# Replacements in a minibinder against a zinc finger CGNR domain-containing protein

The target is a bacterial zinc finger CGNR domain-containing protein.

Target sequence: MAARHRPTPAHPPVPKGELRDGFKFRSGRLSLDLPATLAGRLQDVPRDLLQAPADLGRWLVAAGLATQMQEPSAEELTQARELREAIYRLGMARARGESFSARDRAILNRWAAEPPPAPQLGPRGLLWTGAGVRGQLAAVARDAAELLGGPFAERIRNCSQEGCALLFVDTSRSGQRRWCSMAGCGNKAKVAEFRRRQRADTR

Starting binder sequence: MDEEELLKSVVVERPDGVRYDINAYRVRRSDGSIIYRLRVIIYDGSARIELDFDFLSLEDVESAMEQYVDEVR

Structure prediction before any mutation:
């Protein structure tokens, strides 16, 4: 029942909403939200939302992995970007029914082996040890490994909207979810369809 | 030909004035089959846009409705 979908709670309660502090959380899974930090990935000039160490710190808070912003190092930022791209390529490979790159698996597995934050019962409630940036990235990597190697791997989808690179997990009963978000990419697809109907009707 | 039965309706008015009328229907197609439709009508100033999303099950349209409402609030 409560199997691997519940990573040991290595993080505080997740903030609600699709957009948090400028970052998209549309995938339904922590690890797939990290690749979304490269906005417009398939466009001519993509925008990396993780430009400075502070951006990574903000993402970790928005993702619910940290309650307070920490100051990642420049090295940690570089490594987070590397992990992000490995997760993206592994997720795309799974969505396409392709083999996992050994290099990308090694990047993921190295991070997943890092100790994640651990819950502790303090005098006033829950505390977390090992809650630094490396532990938080380890939690992201562990989520990715569990997803890619577990029963929900076959539900990983690439968004059907043209030009969208986002990955998500289709948890719908029918398995027919097409878009990373209904009001985002779903709307874009349906608005284009609606306007084609209108132009045909008025010509 | 198709017969639509309204199951649930939610209105979301955003602070910027954009309004979403979000309606879930059970649809009996002319061939007798049943589908479920989420119809979203977006009012943005004078513009009115109507979007239809079709699903095979009640659970899916209910889930989609929750997701849509959550995304636009």
């Amino acid at each position: 029942m409560a199997a691997r979908h519940r990573p040991t709670p290595a993080h505080p309660p997740v903030p609600k909403g699709e957009l948090r502090d400028g970052f998209k959380f549309r995938s339904g899974r922590l690890s797939l939200d990290l690749p979304a930090t490269l906005a417009g990935r398939l466009q001519d000039v993509p925008r990396d939302l993780l430009q400075a160490p502070a951006d990574l710190g903000r993402w970790l808070v928005a993702a619910g992995l940290a309650t307070q912003m920490q100051e990642p190092s420049a090295e940690e930022l570089t490594q987070a970007r590397e992990l992000r791209e490995a997760i993206y390529r592994l997720g795309m490979a799974r969505a396409r029914g392709e083999s996992f790159s050994a290099r990308d698996r090694a990047i993921l597995n190295r991070w997943a082996a890092e100790p994640p934050p651990a819950p502790q019962l303090g005098p006033r409630g829950l505390l977390w040890t090992g809650a630094g940036v490396r532990g938080q990235l380890a939690a992201v990597a562990r989520d990715a490994a569990e997803l890619l190697g577990g029963p929900f791997a076959e539900r990983i989808r690439n968004c059907s909207q043209e030009g969208c690179a986002l990955l998500f997990v289709d948890t719908s009963r029918s398995g027919q979810r097409r878009w990373c978000s209904m009001a985002g990419c779903g709307n874009k697809a349906k608005v284009a369809e609606f306007r084609r109907r209108q132009r045909a009707d008025t010509r | 030909m198709d017969e639509e039965e309204l199951l649930k309706s939610v209105v979301v008015e955003r602070p910027d004035g954009v309004r979403y009328d979000i309606n879930a229907y059970r649809v009996r197609r002319s061939d007798g089959s049943i589908i479920y439709r989420l119809r979203v009508i977006i009012y943005d100033g004078s513009a009115r846009i109507e979007l239809d999303f079709d699903f095979l099950s009640l659970e899916d349209v209910e889930s989609a409705m929750e997701q849509y409402v959550d995304e636009v609030r």

All structures and changes in binding described here are computed predictions, untested by experiment.

## V72->A

The binder replacement V72->A comes out far behind the starting design in the prediction. Valine only grazes target A183, yet the alanine design cannot be placed reliably. So slight a contact does not explain the loss.

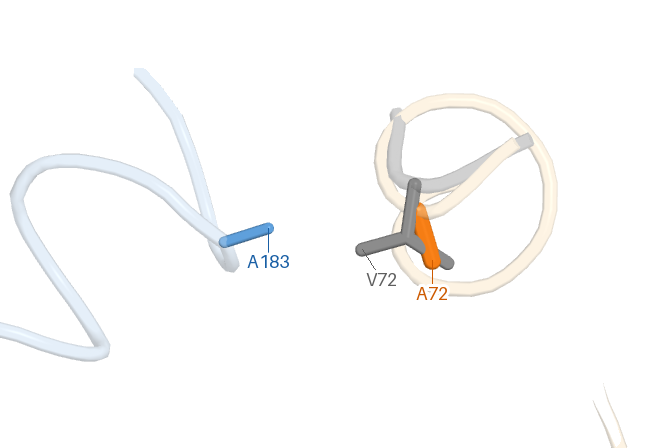
V72->A overlaid on the earlier pose near target A183, with the old side chain gray, the new orange and the target blue. In every panel, a dashed line is a polar contact in that particular model; the text counts only contacts that most of the models share.

## I49->L/Q67->A/E71->D

I49->L/Q67->A/E71->D also ranks far below the start, with no dependable pose. Originally, binder I49 meets target F194, Q67 meets target M182, and E71 hydrogen-bonds to the target backbone at M182 and A183. The shorter aspartate may not reach that backbone, although any of the replacements could be responsible.

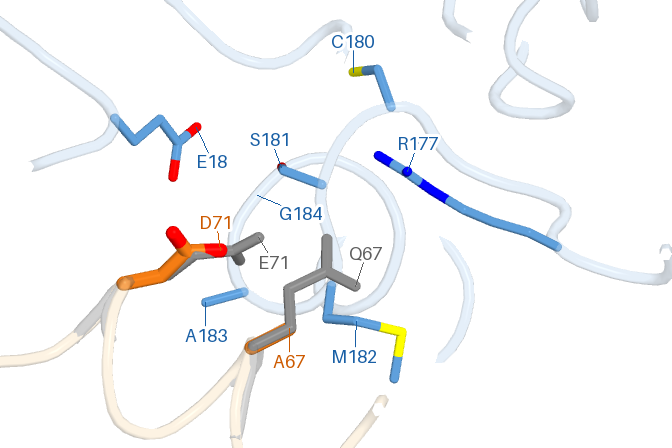
E71->D/Q67->A overlaid on the earlier pose, near target R177, M182 and A183.

## D44->Q/S63->D

With D44->Q/S63->D, the modelled interface improves, making this the best design so far. Neither original residue has a steady contact. Binder Q44 now brushes target P13, while D63 rests against target S172 and engages R173 through a salt bridge and a hydrogen bond to its backbone.

The pose shifts: target R173 exchanges a salt bridge with binder E59 for one with E62, binder Q67 reaches target R177, and contacts with target F194 and Q176 disappear. The acidic D63 plausibly drives the gain, though this design does not isolate it.

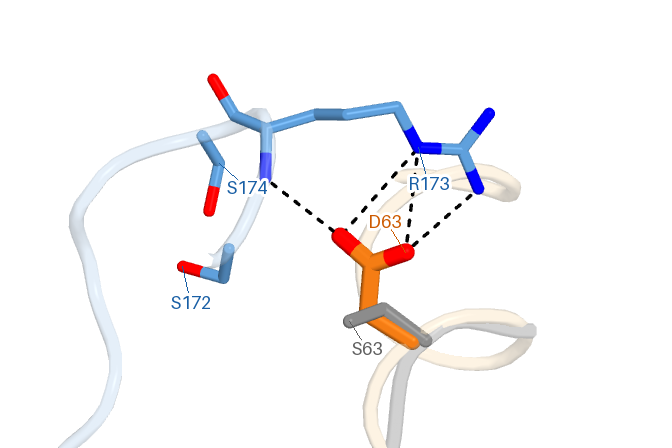
S63->D beside target S172, R173 and S174, with the old binder overlaid on the new pose.

## Q67->E

Q67->E ranks lower than the best design so far. Glutamine lies against target R177 and M182. Glutamate adds a salt bridge to the former and a hydrogen bond to the latter's backbone, but approaches the negative target E18. Repulsion, and a shift that separates binder E62 from target R173, may outweigh these gains.

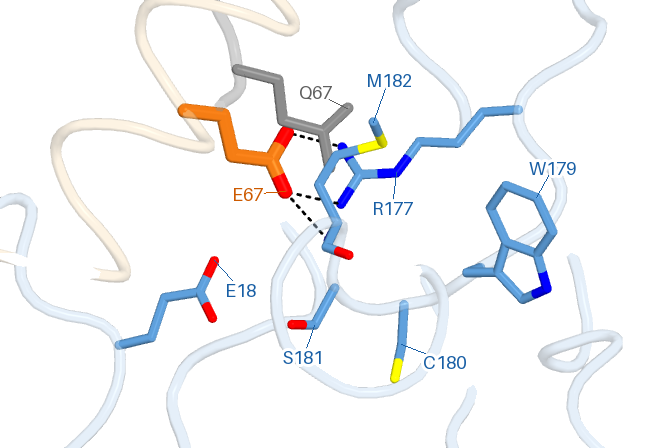
Q67->E among target E18, R177 and M182.

## D63->A

The modelled interface deteriorates with D63->A. Alanine keeps none of aspartate's contacts with target S172 and R173, and binder E59 and E62 lose bonds to that arginine as the pose moves. D63 therefore appears to anchor this loop.

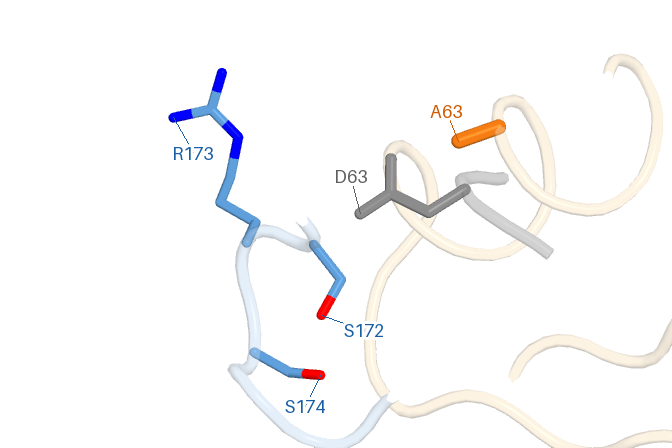
D63->A beside target S172, R173 and S174.

## R48->F/E71->I

R48->F/E71->I falls far behind in the prediction and has no reliable placement. Binder R48 only skims target P7, whereas E71 hydrogen-bonds to target S181 and the backbone of M182 and A183. Isoleucine's side chain cannot form those bonds, making it the likelier cause.

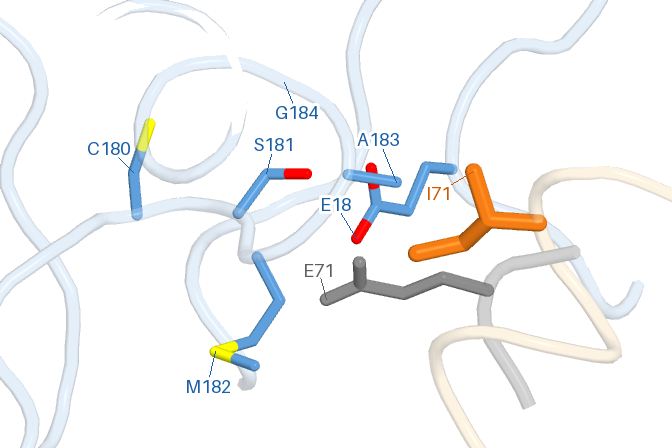
E71->I near target S181, M182 and A183.

## Q44->S/F53->V/E59->Y

The combination Q44->S/F53->V/E59->Y ranks far lower, leaving the pose uncertain. Binder F53 nestles among target W179, M182, G186 and K190, a space that valine probably underfills. Changing binder Q44 near target P13, or binder E59 against target R173, may contribute too.

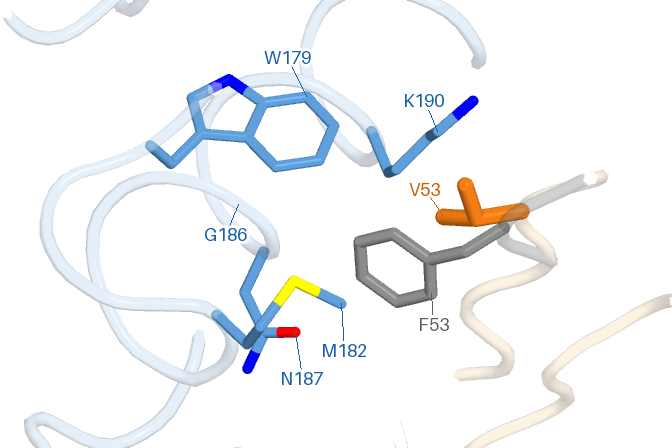
F53->V overlaid on the earlier pose, among target W179, M182, G186 and K190.

## Q67->T

Q67->T comes out behind in the prediction. Glutamine spans target R177 and M182, but threonine scarcely reaches the methionine, suggesting that length matters here. The shifted pose also brings binder E71 near the like-charged target E18.

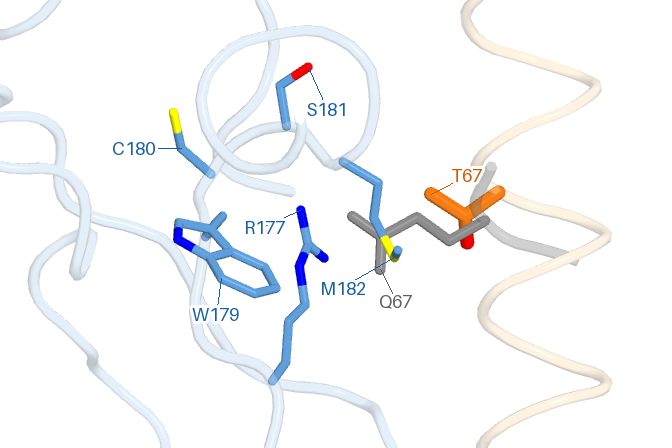
Q67->T near target R177 and M182.

## L51->D/D63->N

Under L51->D/D63->N, the modelled interface deteriorates sharply and no trustworthy pose emerges. Aspartate puts a charge where binder L51 lay against target N187 and K190, while asparagine removes the charge paired with target R173. Either could be costly.

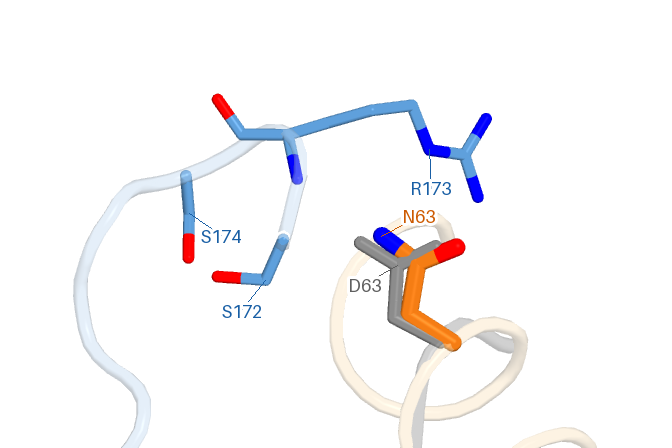
D63->N overlaid on the earlier pose, beside target S172, R173 and S174.

## Y68->V/E71->A

Y68->V/E71->A ranks far below the best design so far and cannot be positioned with confidence. Binder Y68 covers target M182, A183 and N187, hydrogen-bonding to the last, and binder E71 holds the adjacent target backbone. Both new side chains are smaller and nonpolar, and their effects cannot be separated.

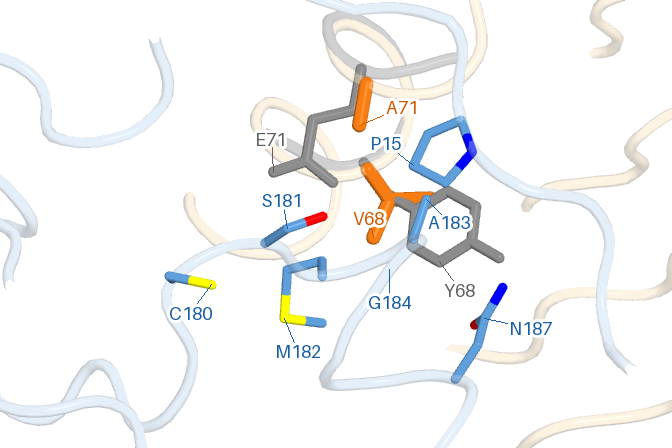
E71->A/Y68->V overlaid on the earlier pose, near target M182, A183 and N187.

## Y68->F

On its own, Y68->F comes out far behind in the prediction, again without a settled pose. Phenylalanine retains the ring but lacks the hydroxyl that bonds to target N187, which suggests that aromatic packing alone is insufficient.

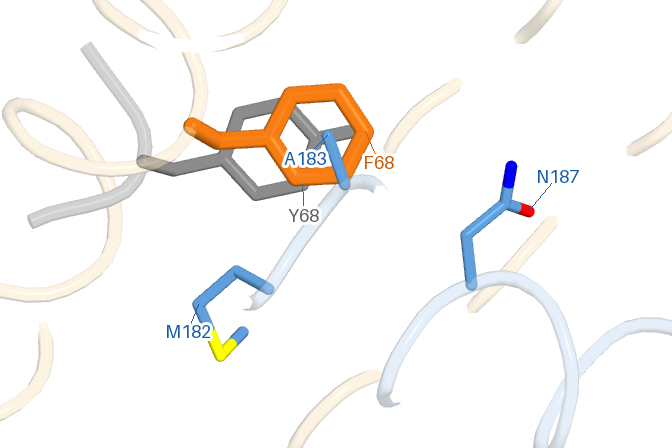
Y68->F beside target M182, A183 and N187.

## D16->N/E71->M

The design with D16->N/E71->M ranks much lower, and its placement is unresolved. Binder D16 has no persistent target contact, so the likelier explanation is that methionine cannot reproduce E71's hydrogen bonds to target S181, M182 and A183.

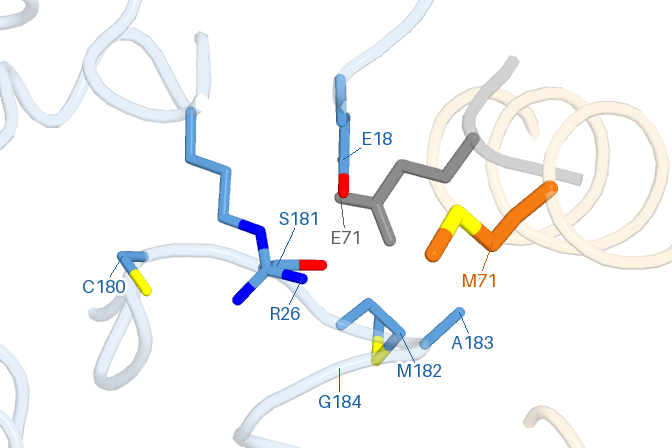
E71->M near target S181, M182 and A183.

## E59->D/E66->D

E59->D/E66->D ranks about level with the best design so far and is not retained. Binder position 59 stays against target R173, trading a backbone hydrogen bond for a salt bridge, perhaps an even exchange. Position 66 has no steady contact in either form.

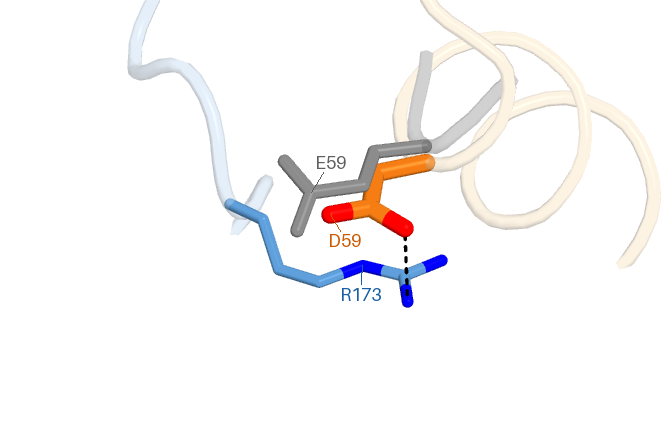
E59->D beside target R173.

## D63->Q

With D63->Q, the modelled interface deteriorates greatly. Glutamine only brushes target T171, S172 and R173, and in the shifted pose the arginine loses bonds to binder positions 59, 62 and 63. As with alanine, the missing charge probably matters, but the contacts do not explain why this loss is larger.

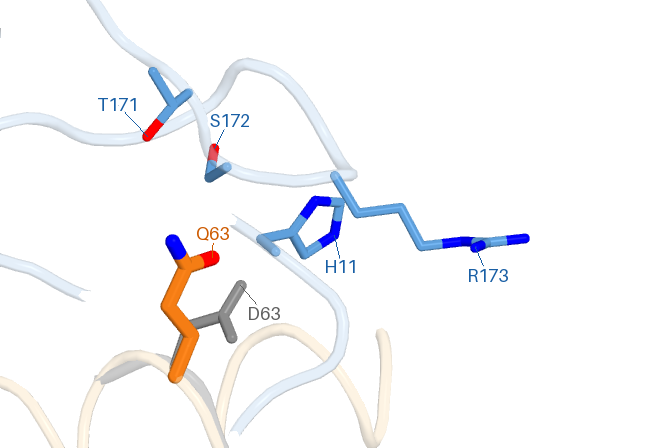
D63->Q near target T171, S172 and R173, with the old binder overlaid on the new pose.

## I49->W

I49->W comes out ahead in the prediction and is carried forward. In the current pose, isoleucine contacts only target P9, whereas tryptophan extends across target P9, H11, P12 and P13. Binder I42 also gains contact with target P12. Proline rings sit well against aromatic faces, which probably favors the broad indole.

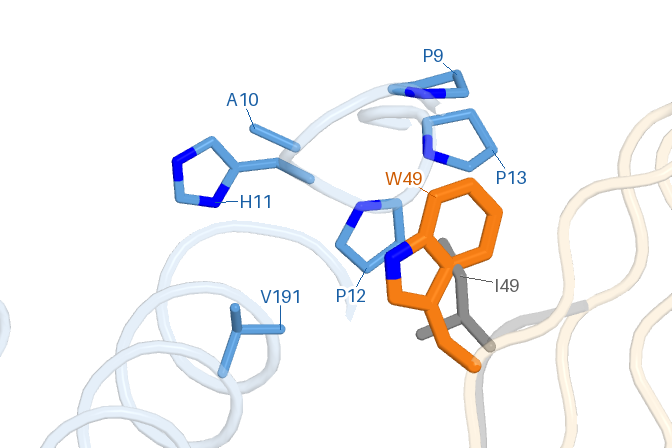
I49->W alongside target P9, H11, P12 and P13.

## E59->L/D60->E/E62->D

E59->L/D60->E/E62->D ranks higher and becomes the best design so far. Binder L59 lies against target R173 and S174, while position 60 swaps a hydrogen bond to target S174 for contact with Q176. Binder positions 59 and 62 both lose the salt bridges to target R173 that they make in the W49 design.

Meanwhile, binder D63 gains a hydrogen bond to target S174, and binder A64 meets target M182. A closer fit may compensate for the lost charge pairs, but no single replacement can be credited.

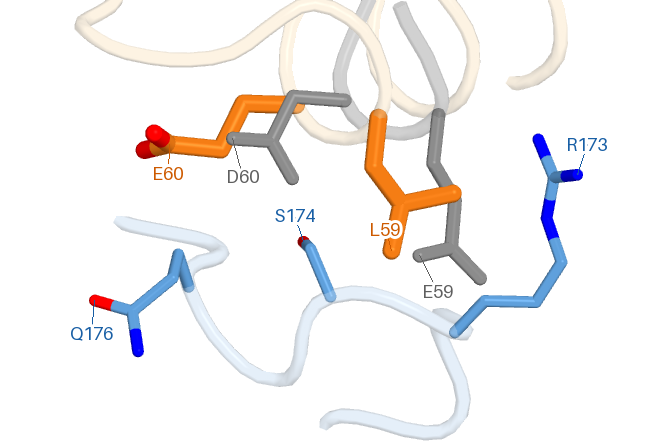
E59->L/D60->E beside target R173, S174 and Q176.

## F53->W/D62->E

F53->W/D62->E falls behind in the prediction. Tryptophan keeps phenylalanine's contacts with target W179, M182, G186 and K190, and binder E62 restores a salt bridge to target R173. These contacts leave the decline unexplained, although the larger ring may fit less comfortably.

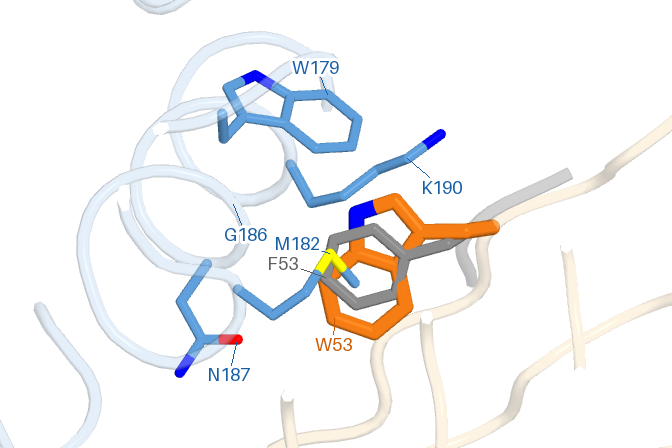
F53->W among target W179, M182, G186 and K190.

## I42->Y/Y68->Q

I42->Y/Y68->Q ranks far lower. Binder position 42 keeps target P12 but loses P13, while position 68 retains only target M182, giving up A183 and the bond to N187. Binder W49, L51 and Q67 also lose interactions. The Y68->F result points toward position 68, without excluding Y42.

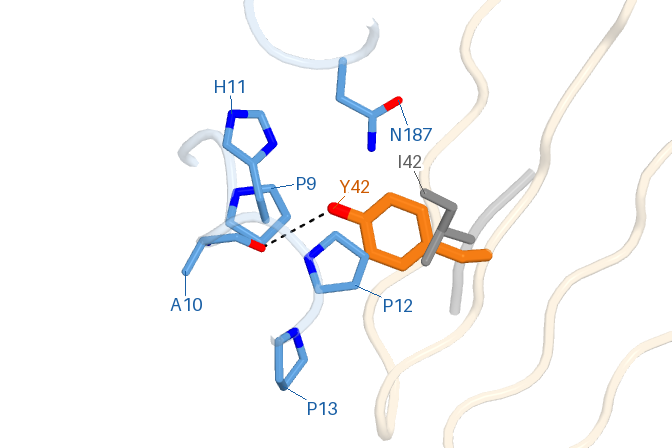
I42->Y near target P12, P13 and N187.

## D44->Q/I49->W/E59->L/D60->E/E62->D/S63->D

The best design overall carries these replacements. It comes out far ahead of the start in the prediction, with a confidently modelled interface.

Final binder sequence: MDEEELLKSVVVERPDGVRYDINAYRVRRSDGSIIYRLRVIIYQGSARWELDFDFLSLLEVDDAMEQYVDEVR

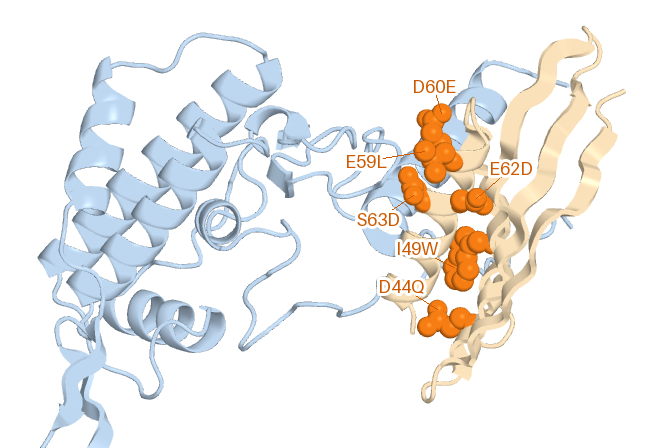
The final complex, with the target pale blue, the binder pale orange and side chains differing from the start as orange spheres.

On the binder's strand, the predictions favor tryptophan at 49 against the target's proline-rich loop, with hydrophobic L51 and F53 against the target helix around K190. On the binder's helix, they favor aspartate at 63 for the target's S172–S174 loop, a long, neutral glutamine at 67, and tyrosine at 68 with its hydroxyl directed at target N187. Glutamate at 71 appears to hold the target backbone at M182 and A183, although positions 51, 53 and 71 are never replaced alone. Binder positions 59, 60 and 62 are more tolerant, with leucine, glutamate and aspartate favored as a set.

The predictions disfavor neutralizing binder D63, charging or shortening Q67, removing the Y68 hydroxyl and trimming V72 to alanine. Less directly, they also argue against charging L51, resizing F53, or making E71 shorter or nonpolar.